Student: The target is a glucosaminidase domain-containing protein from Sphingobacteriaceae: MKKYAYHLLVLSLGYGIGFAYNAKGLFSVKEQKEKQQENSPDEFSEEALVALMRELKIKYPDVALSQARLETGNFTSAIFKENNNLFGMKMAELRPSSAIGINRGHASYSNWKESVVDYALFQSFIISRLKTVSKAAYRQHIQKYYSETSDYLVRIDRVGVNGNDAIFKPKM

The starting minibinder is: MSAAVDLIRRAAAGMPGARLSVRRVRDEDSPDPDDTLLVVTLRRPGDDDPFSLVVDADAEAPVREAAR

Here is the predicted structure of the unmutated complex.
């Protein structure tokens, strides 16, 4: 098969390092001027995560939050604490990425917000390749490719939320 | 600056020299059958493996401006 393998190697295989375009380019013109990011305002919370997903227009935020809960063991994992990695993603080899490196076999980010940006890039890539843009099609994709296990959707649904959860309602 | 333009800029930083193109696709999750999403494709010359982003159609004007 051609380099068309994006849909085969994206994230569920994660660590399977293929040859790929540089996902973190030298073109980060912000690297110098944006590194002064404020420390206190970056504290993680699920509410802050949902707010950022809304700002970035991430579709199906209930699915994304459910993935984050599973992949981090409800925000206690070393991958979350040391890599700022909310979604258990590997370093992307075949798409642009906001990751700055690899640690513990997973993508590493400057802060947790950058892992949300990387999820937005991942999600957009997947949705653009779906014949039908729907939550059902997206869920089928992550079931097949995001994890090596056949029960991924069952696992995220057990620890996750649905779109009616109060966390998705704006706070006043 | 819209979040859609921000995401495009981040993707383009990882793909120097890529050209952008924009197309619409239907949003099947919307109760309005006319609702669409934008697909922005970044393609380097001679590259058979372009990268595509899906963004909300409400950002069409700034997205098309960024795509030239």
């Amino acid at each position: 098969m051609k380099k068309y393998a994006y849909h085969l190697l994206v994230l569920s295989l994660g660590y399977g390092i293929g040859f790929a375009y540089n996902a973190k380019g030298l073109f980060s013109v912000k690297e110098q001027k944006e590194k002064q990011q404020e420390n206190s305002p970056d504290e993680f919370s699920e509410e802050a995560l949902v707010a950022l997903m809304r700002e970035l227009k991430i579709k199906y935020p209930d699915v994304a939050l459910s993935q984050a809960r599973l992949e981090t063991g409800n925000f206690t994992s070393a991958i979350f604490k040391e890599n700022n990695n909310l979604f258990g993603m590997k370093m992307a080899e075949l798409r642009p990425s906001s990751a700055i490196g690899i640690n513990r076999g997973h993508a590493s980010y400057s802060n947790w917000k950058e892992s949300v940006v990387d999820y937005a890039l991942f999600q957009s890539f997947i949705i653009s390749r779906l014949k039908t843009v729907s939550k059902a099609a997206y869920r089928q994709h992550i079931q097949k490719y995001y994890s090596e296990t056949s029960d991924y959707l069952v696992r995220i649904d057990r620890v996750g939320v649905n779109g009616n959860d109060a966390i998705f309602k704006p706070k006043m | 600056m819209s979040a859609a333009v921000d995401l495009i800029r981040r993707a383009a930083a990882g793909m120097p020299g890529a050209r952008l193109s924009v197309r619409r696709v239907r949003d099947e999750d919307s109760p309005d059958p006319d609702d669409t999403l934008l697909v922005v494709t970044l393609r380097r010359p001679g590259d058979d493996d372009p990268f595509s982003l899906v963004v909300d159609a409400d950002a069409e004007a700034p997205v098309r401006e960024a795509a030239r």

All structures and outcomes here come from computation, not experiment.

I need a binder at least as good as this parent. Does arginine 44 to methionine with leucine 53 to alanine clear that bar?

Tutor: No, it is predicted to fall short. Binder Arg44 has no stable target contact, but strand residue Leu53 rests against target Leu121. Alanine may remove that support, though the variant has no reliable pose.

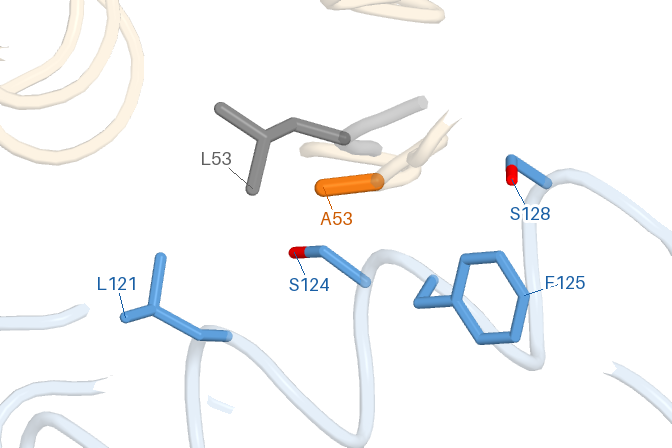
Leucine 53 to alanine, with the old side chain gray, the new orange, and target Leu121, Ser124, Phe125 and Ser128 blue. Dashes in these pictures mark polar contacts in a single prediction; the text goes by what most predictions agree on, which may be fewer bonds.

Student: Should I prioritize methionine 15 to phenylalanine, valine 25 to leucine and serine 52 to glycine?

Tutor: Yes, predicted binding rises greatly, making this the parent. Binder Phe15 keeps methionine's contact with target Pro96, Leu25 newly reaches target Val133, and the Gly52 backbone hydrogen-bonds to target Ser128. The binder shifts, adding hydrogen bonds from its Arg23 and Pro50 to target Ser128 and Arg129, and a salt bridge from its Asp56 to target Lys57. Dropping serine's side chain may let the strand approach, but no substitution earns individual credit.

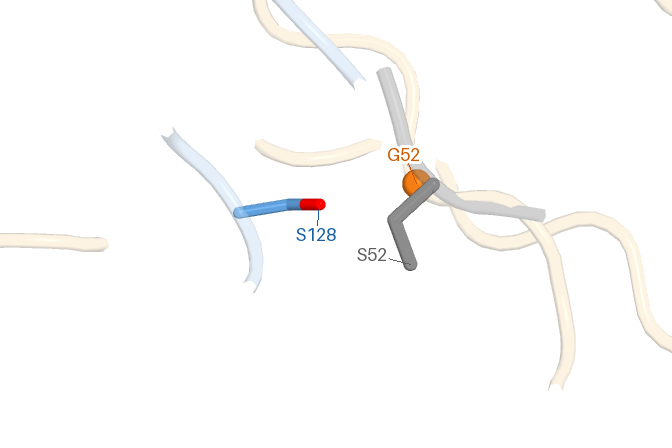
Serine 52 to glycine, with target Ser128.

Student: Would you expect aspartate 6 to leucine with alanine 11 to methionine to help engagement?

Tutor: No, it should hinder it severely, leaving no dependable pose. Binder Asp6 has no lasting contact, while Ala11 sits against target Pro96, where methionine may not fit.

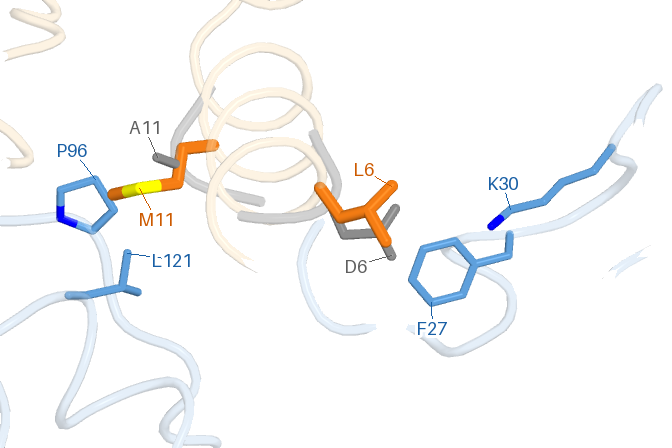
Alanine 11 to methionine and aspartate 6 to leucine, with target Phe27, Lys30, Pro96 and Leu121.

Student: Assess whether alanine 3 to glutamate, proline 50 to methionine and aspartate 56 to glutamate damage binding.

Tutor: They do; predicted binding suffers badly, and placement becomes uncertain. Binder Ala3 touches target Glu55, which could repel a glutamate. The other substitutions may disturb the bonds to target Arg129 and Lys57.

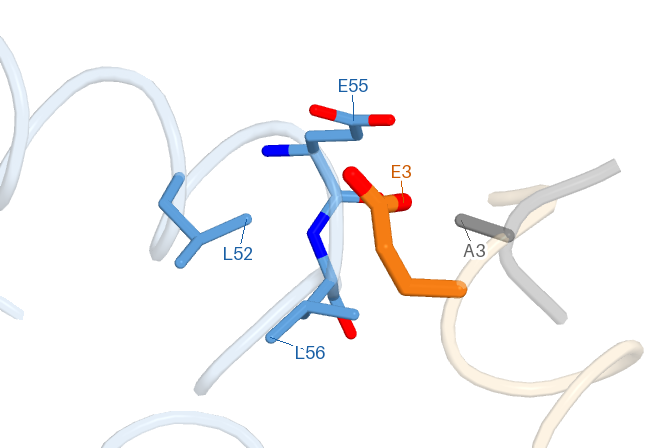
Alanine 3 to glutamate, with target Leu52, Glu55 and Leu56.

Student: Is aspartate 49 to lysine with leucine 53 to tryptophan an upgrade?

Tutor: No, it is a large predicted downgrade, without a trustworthy pose. Binder Asp49 forms a salt bridge with target Arg129, which lysine would likely repel. Tryptophan may also crowd target Leu121 and Ser124, which leucine only grazes.

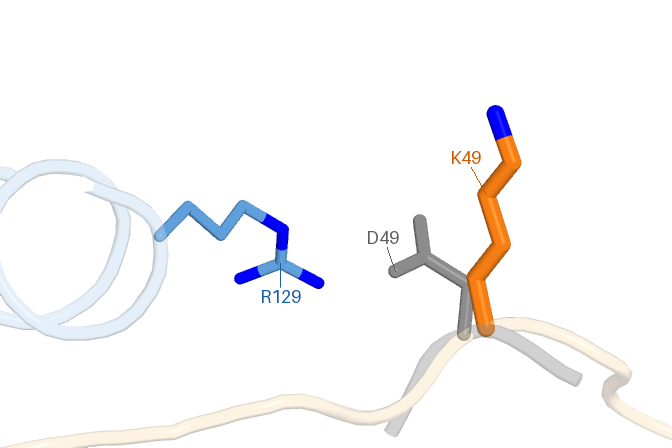
Aspartate 49 to lysine, with target Arg129.

Student: True or false: phenylalanine 15 to methionine with leucine 25 to glutamate would boost affinity.

Tutor: False; predicted affinity goes down. Binder Met15 still meets target Pro96, but Glu25 loses target Val133, plausibly because a charge suits that nonpolar neighbor poorly. The pose shifts, breaking hydrogen bonds from binder Arg23 and Glu28.

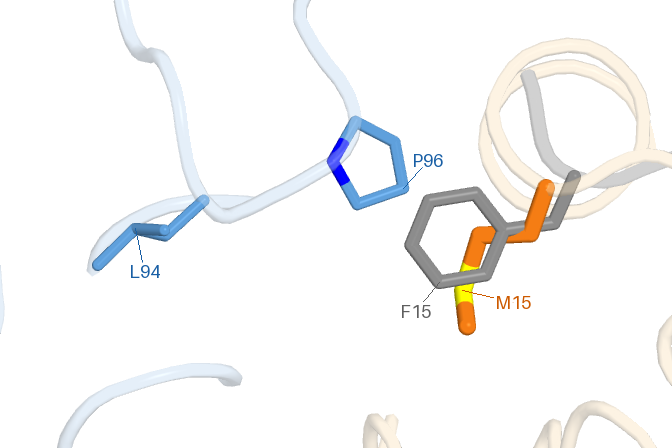
Phenylalanine 15 to methionine, with target Leu94 and Pro96.

Student: Does valine 54 to isoleucine with aspartate 56 to leucine at least match the parent?

Tutor: No, it is predicted to fall far short, with no convincing pose. Binder Val54 fits against target Ser124 and Ile127, where extra bulk may interfere, and leucine cannot keep the salt bridge to target Lys57.

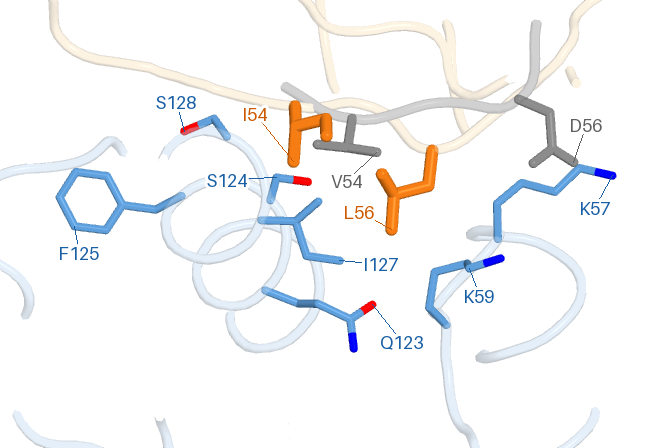
Valine 54 to isoleucine and aspartate 56 to leucine, with target Lys57, Ser124 and Ile127.

Student: Should I prioritize arginine 26 to leucine with leucine 53 to phenylalanine?

Tutor: No, deprioritize it; predicted binding falls sharply and the pose is unresolved. Binder Arg26 and Leu53 only brush the target, so their contacts explain little. Both variants with a ring at position 53 fare badly, hinting at limited room.

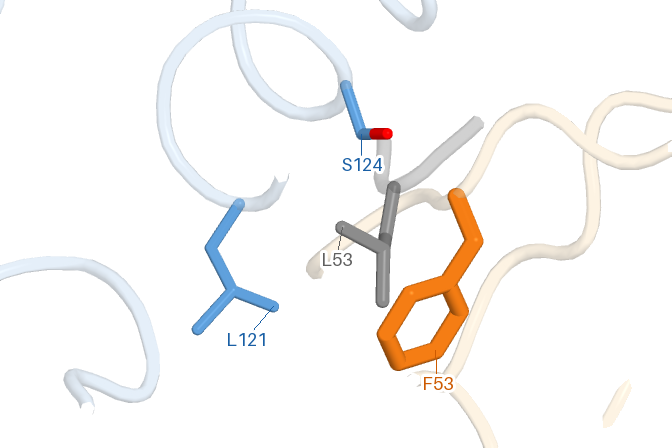
Leucine 53 to phenylalanine, with target Leu121 and Ser124.

Student: Would you expect leucine 37 to phenylalanine with aspartate 49 to arginine to help?

Tutor: No, it should greatly hinder engagement. Binder Phe37 keeps target Lys59 and adds target Ile127 and Val133, but the salt bridge to target Arg129 disappears, as does binder Arg23's hydrogen bond. Those losses probably outweigh the added packing.

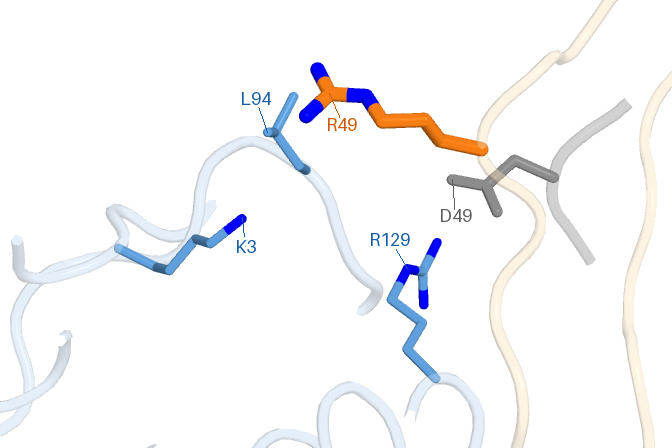
Aspartate 49 to arginine, with target Leu94 and Arg129.

Student: Assess whether valine 55 to leucine with alanine 67 to threonine damages binding.

Tutor: It doesn't; predicted binding improves greatly, and this becomes the parent. Neither position steadily touches the target before or after, although binder Phe15 gains contact with target Arg95. The effect may be indirect, through the binder's fold.

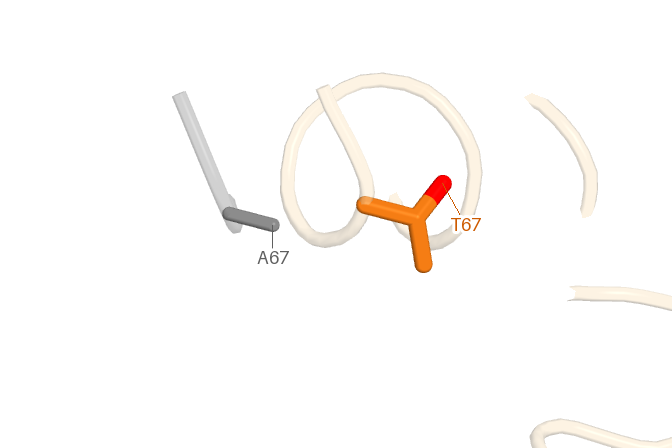
Alanine 67 to threonine, with no target residue close enough to draw.

Student: Is isoleucine 8 to threonine with leucine 42 to phenylalanine an upgrade?

Tutor: Yes, it is a predicted upgrade and the new parent. Both positions stay off the interface, while binder Leu7 now settles against target Ala120. Altered internal packing might adjust the first helix.

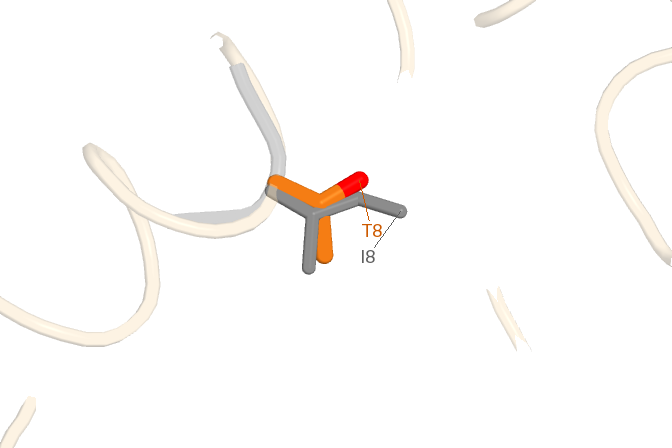
Isoleucine 8 to threonine, with no target residue close enough to draw.

Student: True or false: arginine 26 to valine, glutamate 28 to tyrosine and leucine 37 to glutamate would boost affinity.

Tutor: False; modelled affinity drops steeply. Binder position 26 still grazes target Val133, while binder Tyr28 keeps the backbone hydrogen bond to that valine but loses the packing. Binder Glu37 even gains a salt bridge with target Lys59, so the contacts hardly explain such a drop.

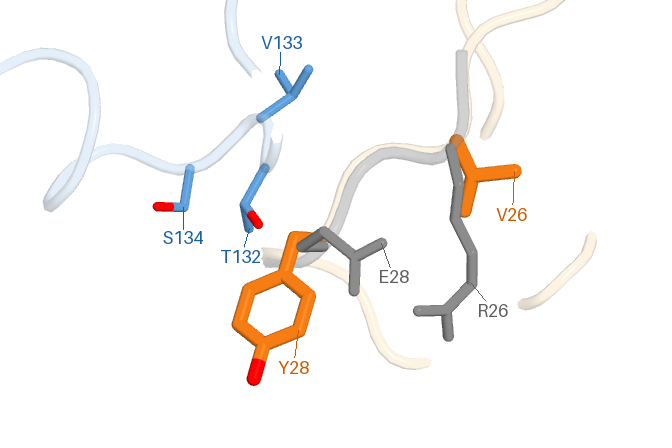
Glutamate 28 to tyrosine and arginine 26 to valine, with target Thr132, Val133 and Ser134.

Student: Does glutamate 28 to proline with aspartate 49 to valine clear the parent's bar?

Tutor: No, the prediction falls far short. Binder Pro28 loses the backbone hydrogen bond to target Val133, perhaps because proline lacks an amide hydrogen. Binder Val49 still contacts target Arg129 but cannot pair with its charge. Binder Arg23 and Leu25 also lose contacts, while Asp29 switches partners.

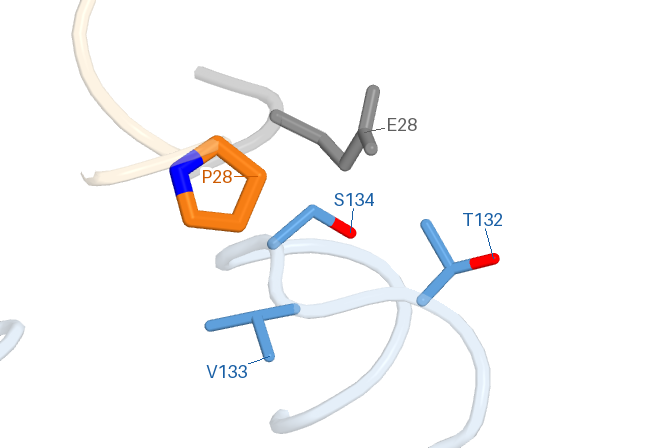
Glutamate 28 to proline, with target Thr132, Val133 and Ser134.

Student: Should I prioritize glycine 14 to glutamate with glycine 52 to valine?

Tutor: No, computed binding falls heavily, and no reliable pose emerges. Binder Gly14 skims target Pro96, and binder Gly52 now lightly touches target Ser124, Phe125 and Ser128. Either spot may lack room for a side chain.

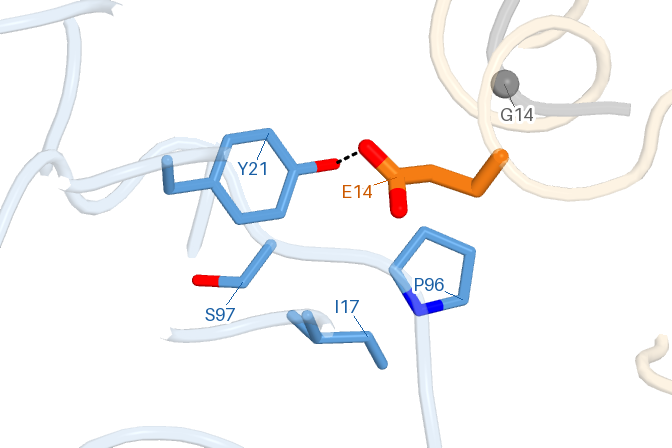
Glycine 14 to glutamate, with target Ile17, Tyr21, Pro96 and Ser97.

Student: Would you expect arginine 23 to phenylalanine with aspartate 29 to glutamate to help?

Tutor: No, it is expected to hinder engagement. Binder Glu29 keeps aspartate's contacts and adds a hydrogen bond to target Tyr60, but phenylalanine cannot replace arginine's bond to the target Ser128 backbone. Binder Asp27 also loses its salt bridge with target Lys59.

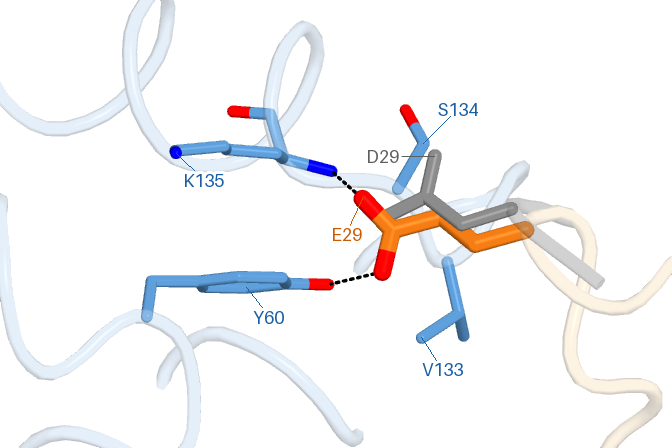
Aspartate 29 to glutamate, with target Tyr60, Ser134 and Lys135.

Student: Assess whether arginine 23 to glutamate with phenylalanine 51 to methionine damages binding.

Tutor: It does; predicted binding suffers greatly. Binder Phe51 spans target Arg95, Pro96, Leu121, Ser124 and Phe125, whereas methionine retains only Pro96 and Phe125, suggesting this patch suits a broad ring. Binder Glu23 also forfeits the bond to target Ser128.

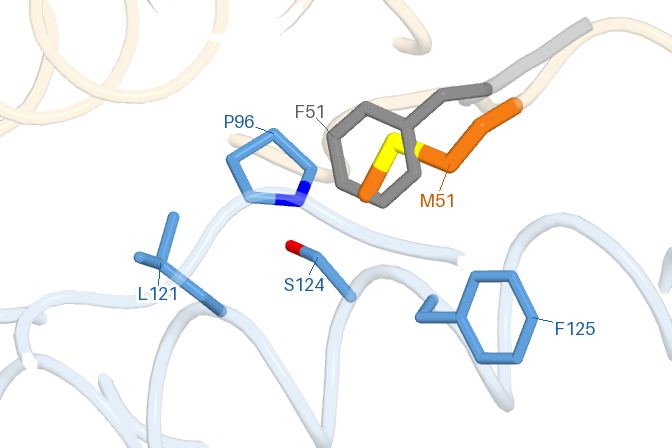
Phenylalanine 51 to methionine, with target Pro96, Leu121, Ser124 and Phe125.

Student: Is leucine 37 to glutamate with valine 54 to methionine an upgrade?

Tutor: No, it is a predicted downgrade. Binder Glu37 again pairs with target Lys59, but Met54 loses valine's packing against target Ser128. Binder Arg23 loses its hydrogen bond and Phe51 leaves target Leu121, so methionine's length may unsettle the fit.

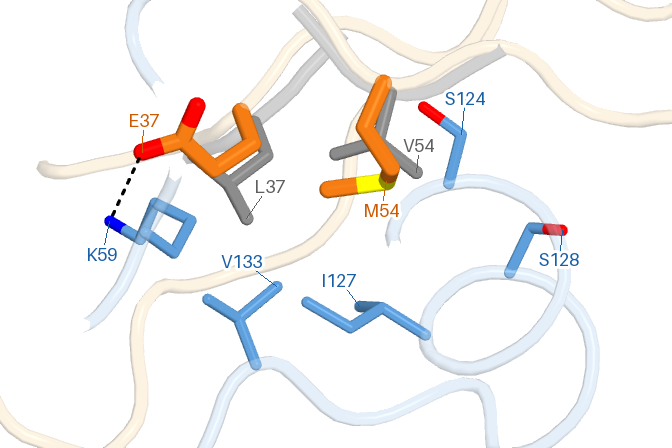
Valine 54 to methionine and leucine 37 to glutamate, with target Lys59, Ser124, Ile127 and Ser128.

Student: Which design comes out best?

Tutor: The current parent, predicted to bind far better than the start. It carries Thr8, Phe15, Leu25, Phe42, Gly52, Leu55 and Thr67: MSAAVDLTRRAAAGFPGARLSVRRLRDEDSPDPDDTLLVVTFRRPGDDDPFGLVLDADAEAPVREATR

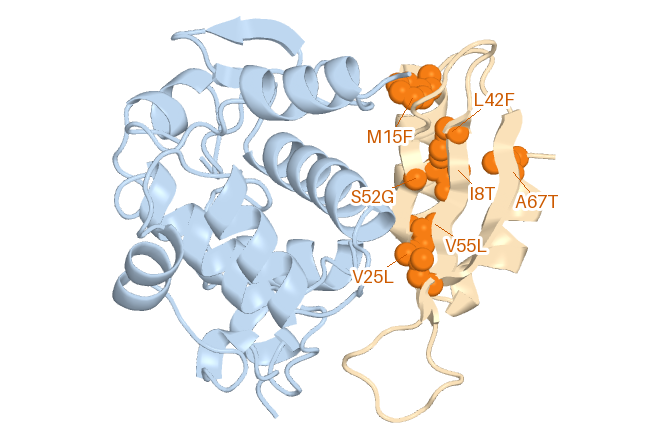
The final complex, with the target pale blue, the binder pale orange and side chains that differ from the start as orange spheres.

Student: What does this target want from a binder?

Tutor: The predictions favor a close-fitting binder strand along the target helix around Ser124: aromatic Phe51, tiny Gly52, and nonpolar Leu53 and Val54. They also favor small Ala11 and nonpolar Phe15 on the binder against target Pro96, and nonpolar Leu25 against target Val133.

Around that core, they favor acidic binder residues at 27, 49 and 56 facing target Lys59, Arg129 and Lys57, respectively, plus hydrogen bonds from binder Arg23 and Glu28 to the target backbone. Positions off the interface can help too.

Because the substitutions come in groups, each preference is an inference. The predictions argue against positive charge at binder position 49, extra bulk at its snug alanines and glycines, rings at 53, and new contacts gained at the cost of Arg23's hydrogen bond.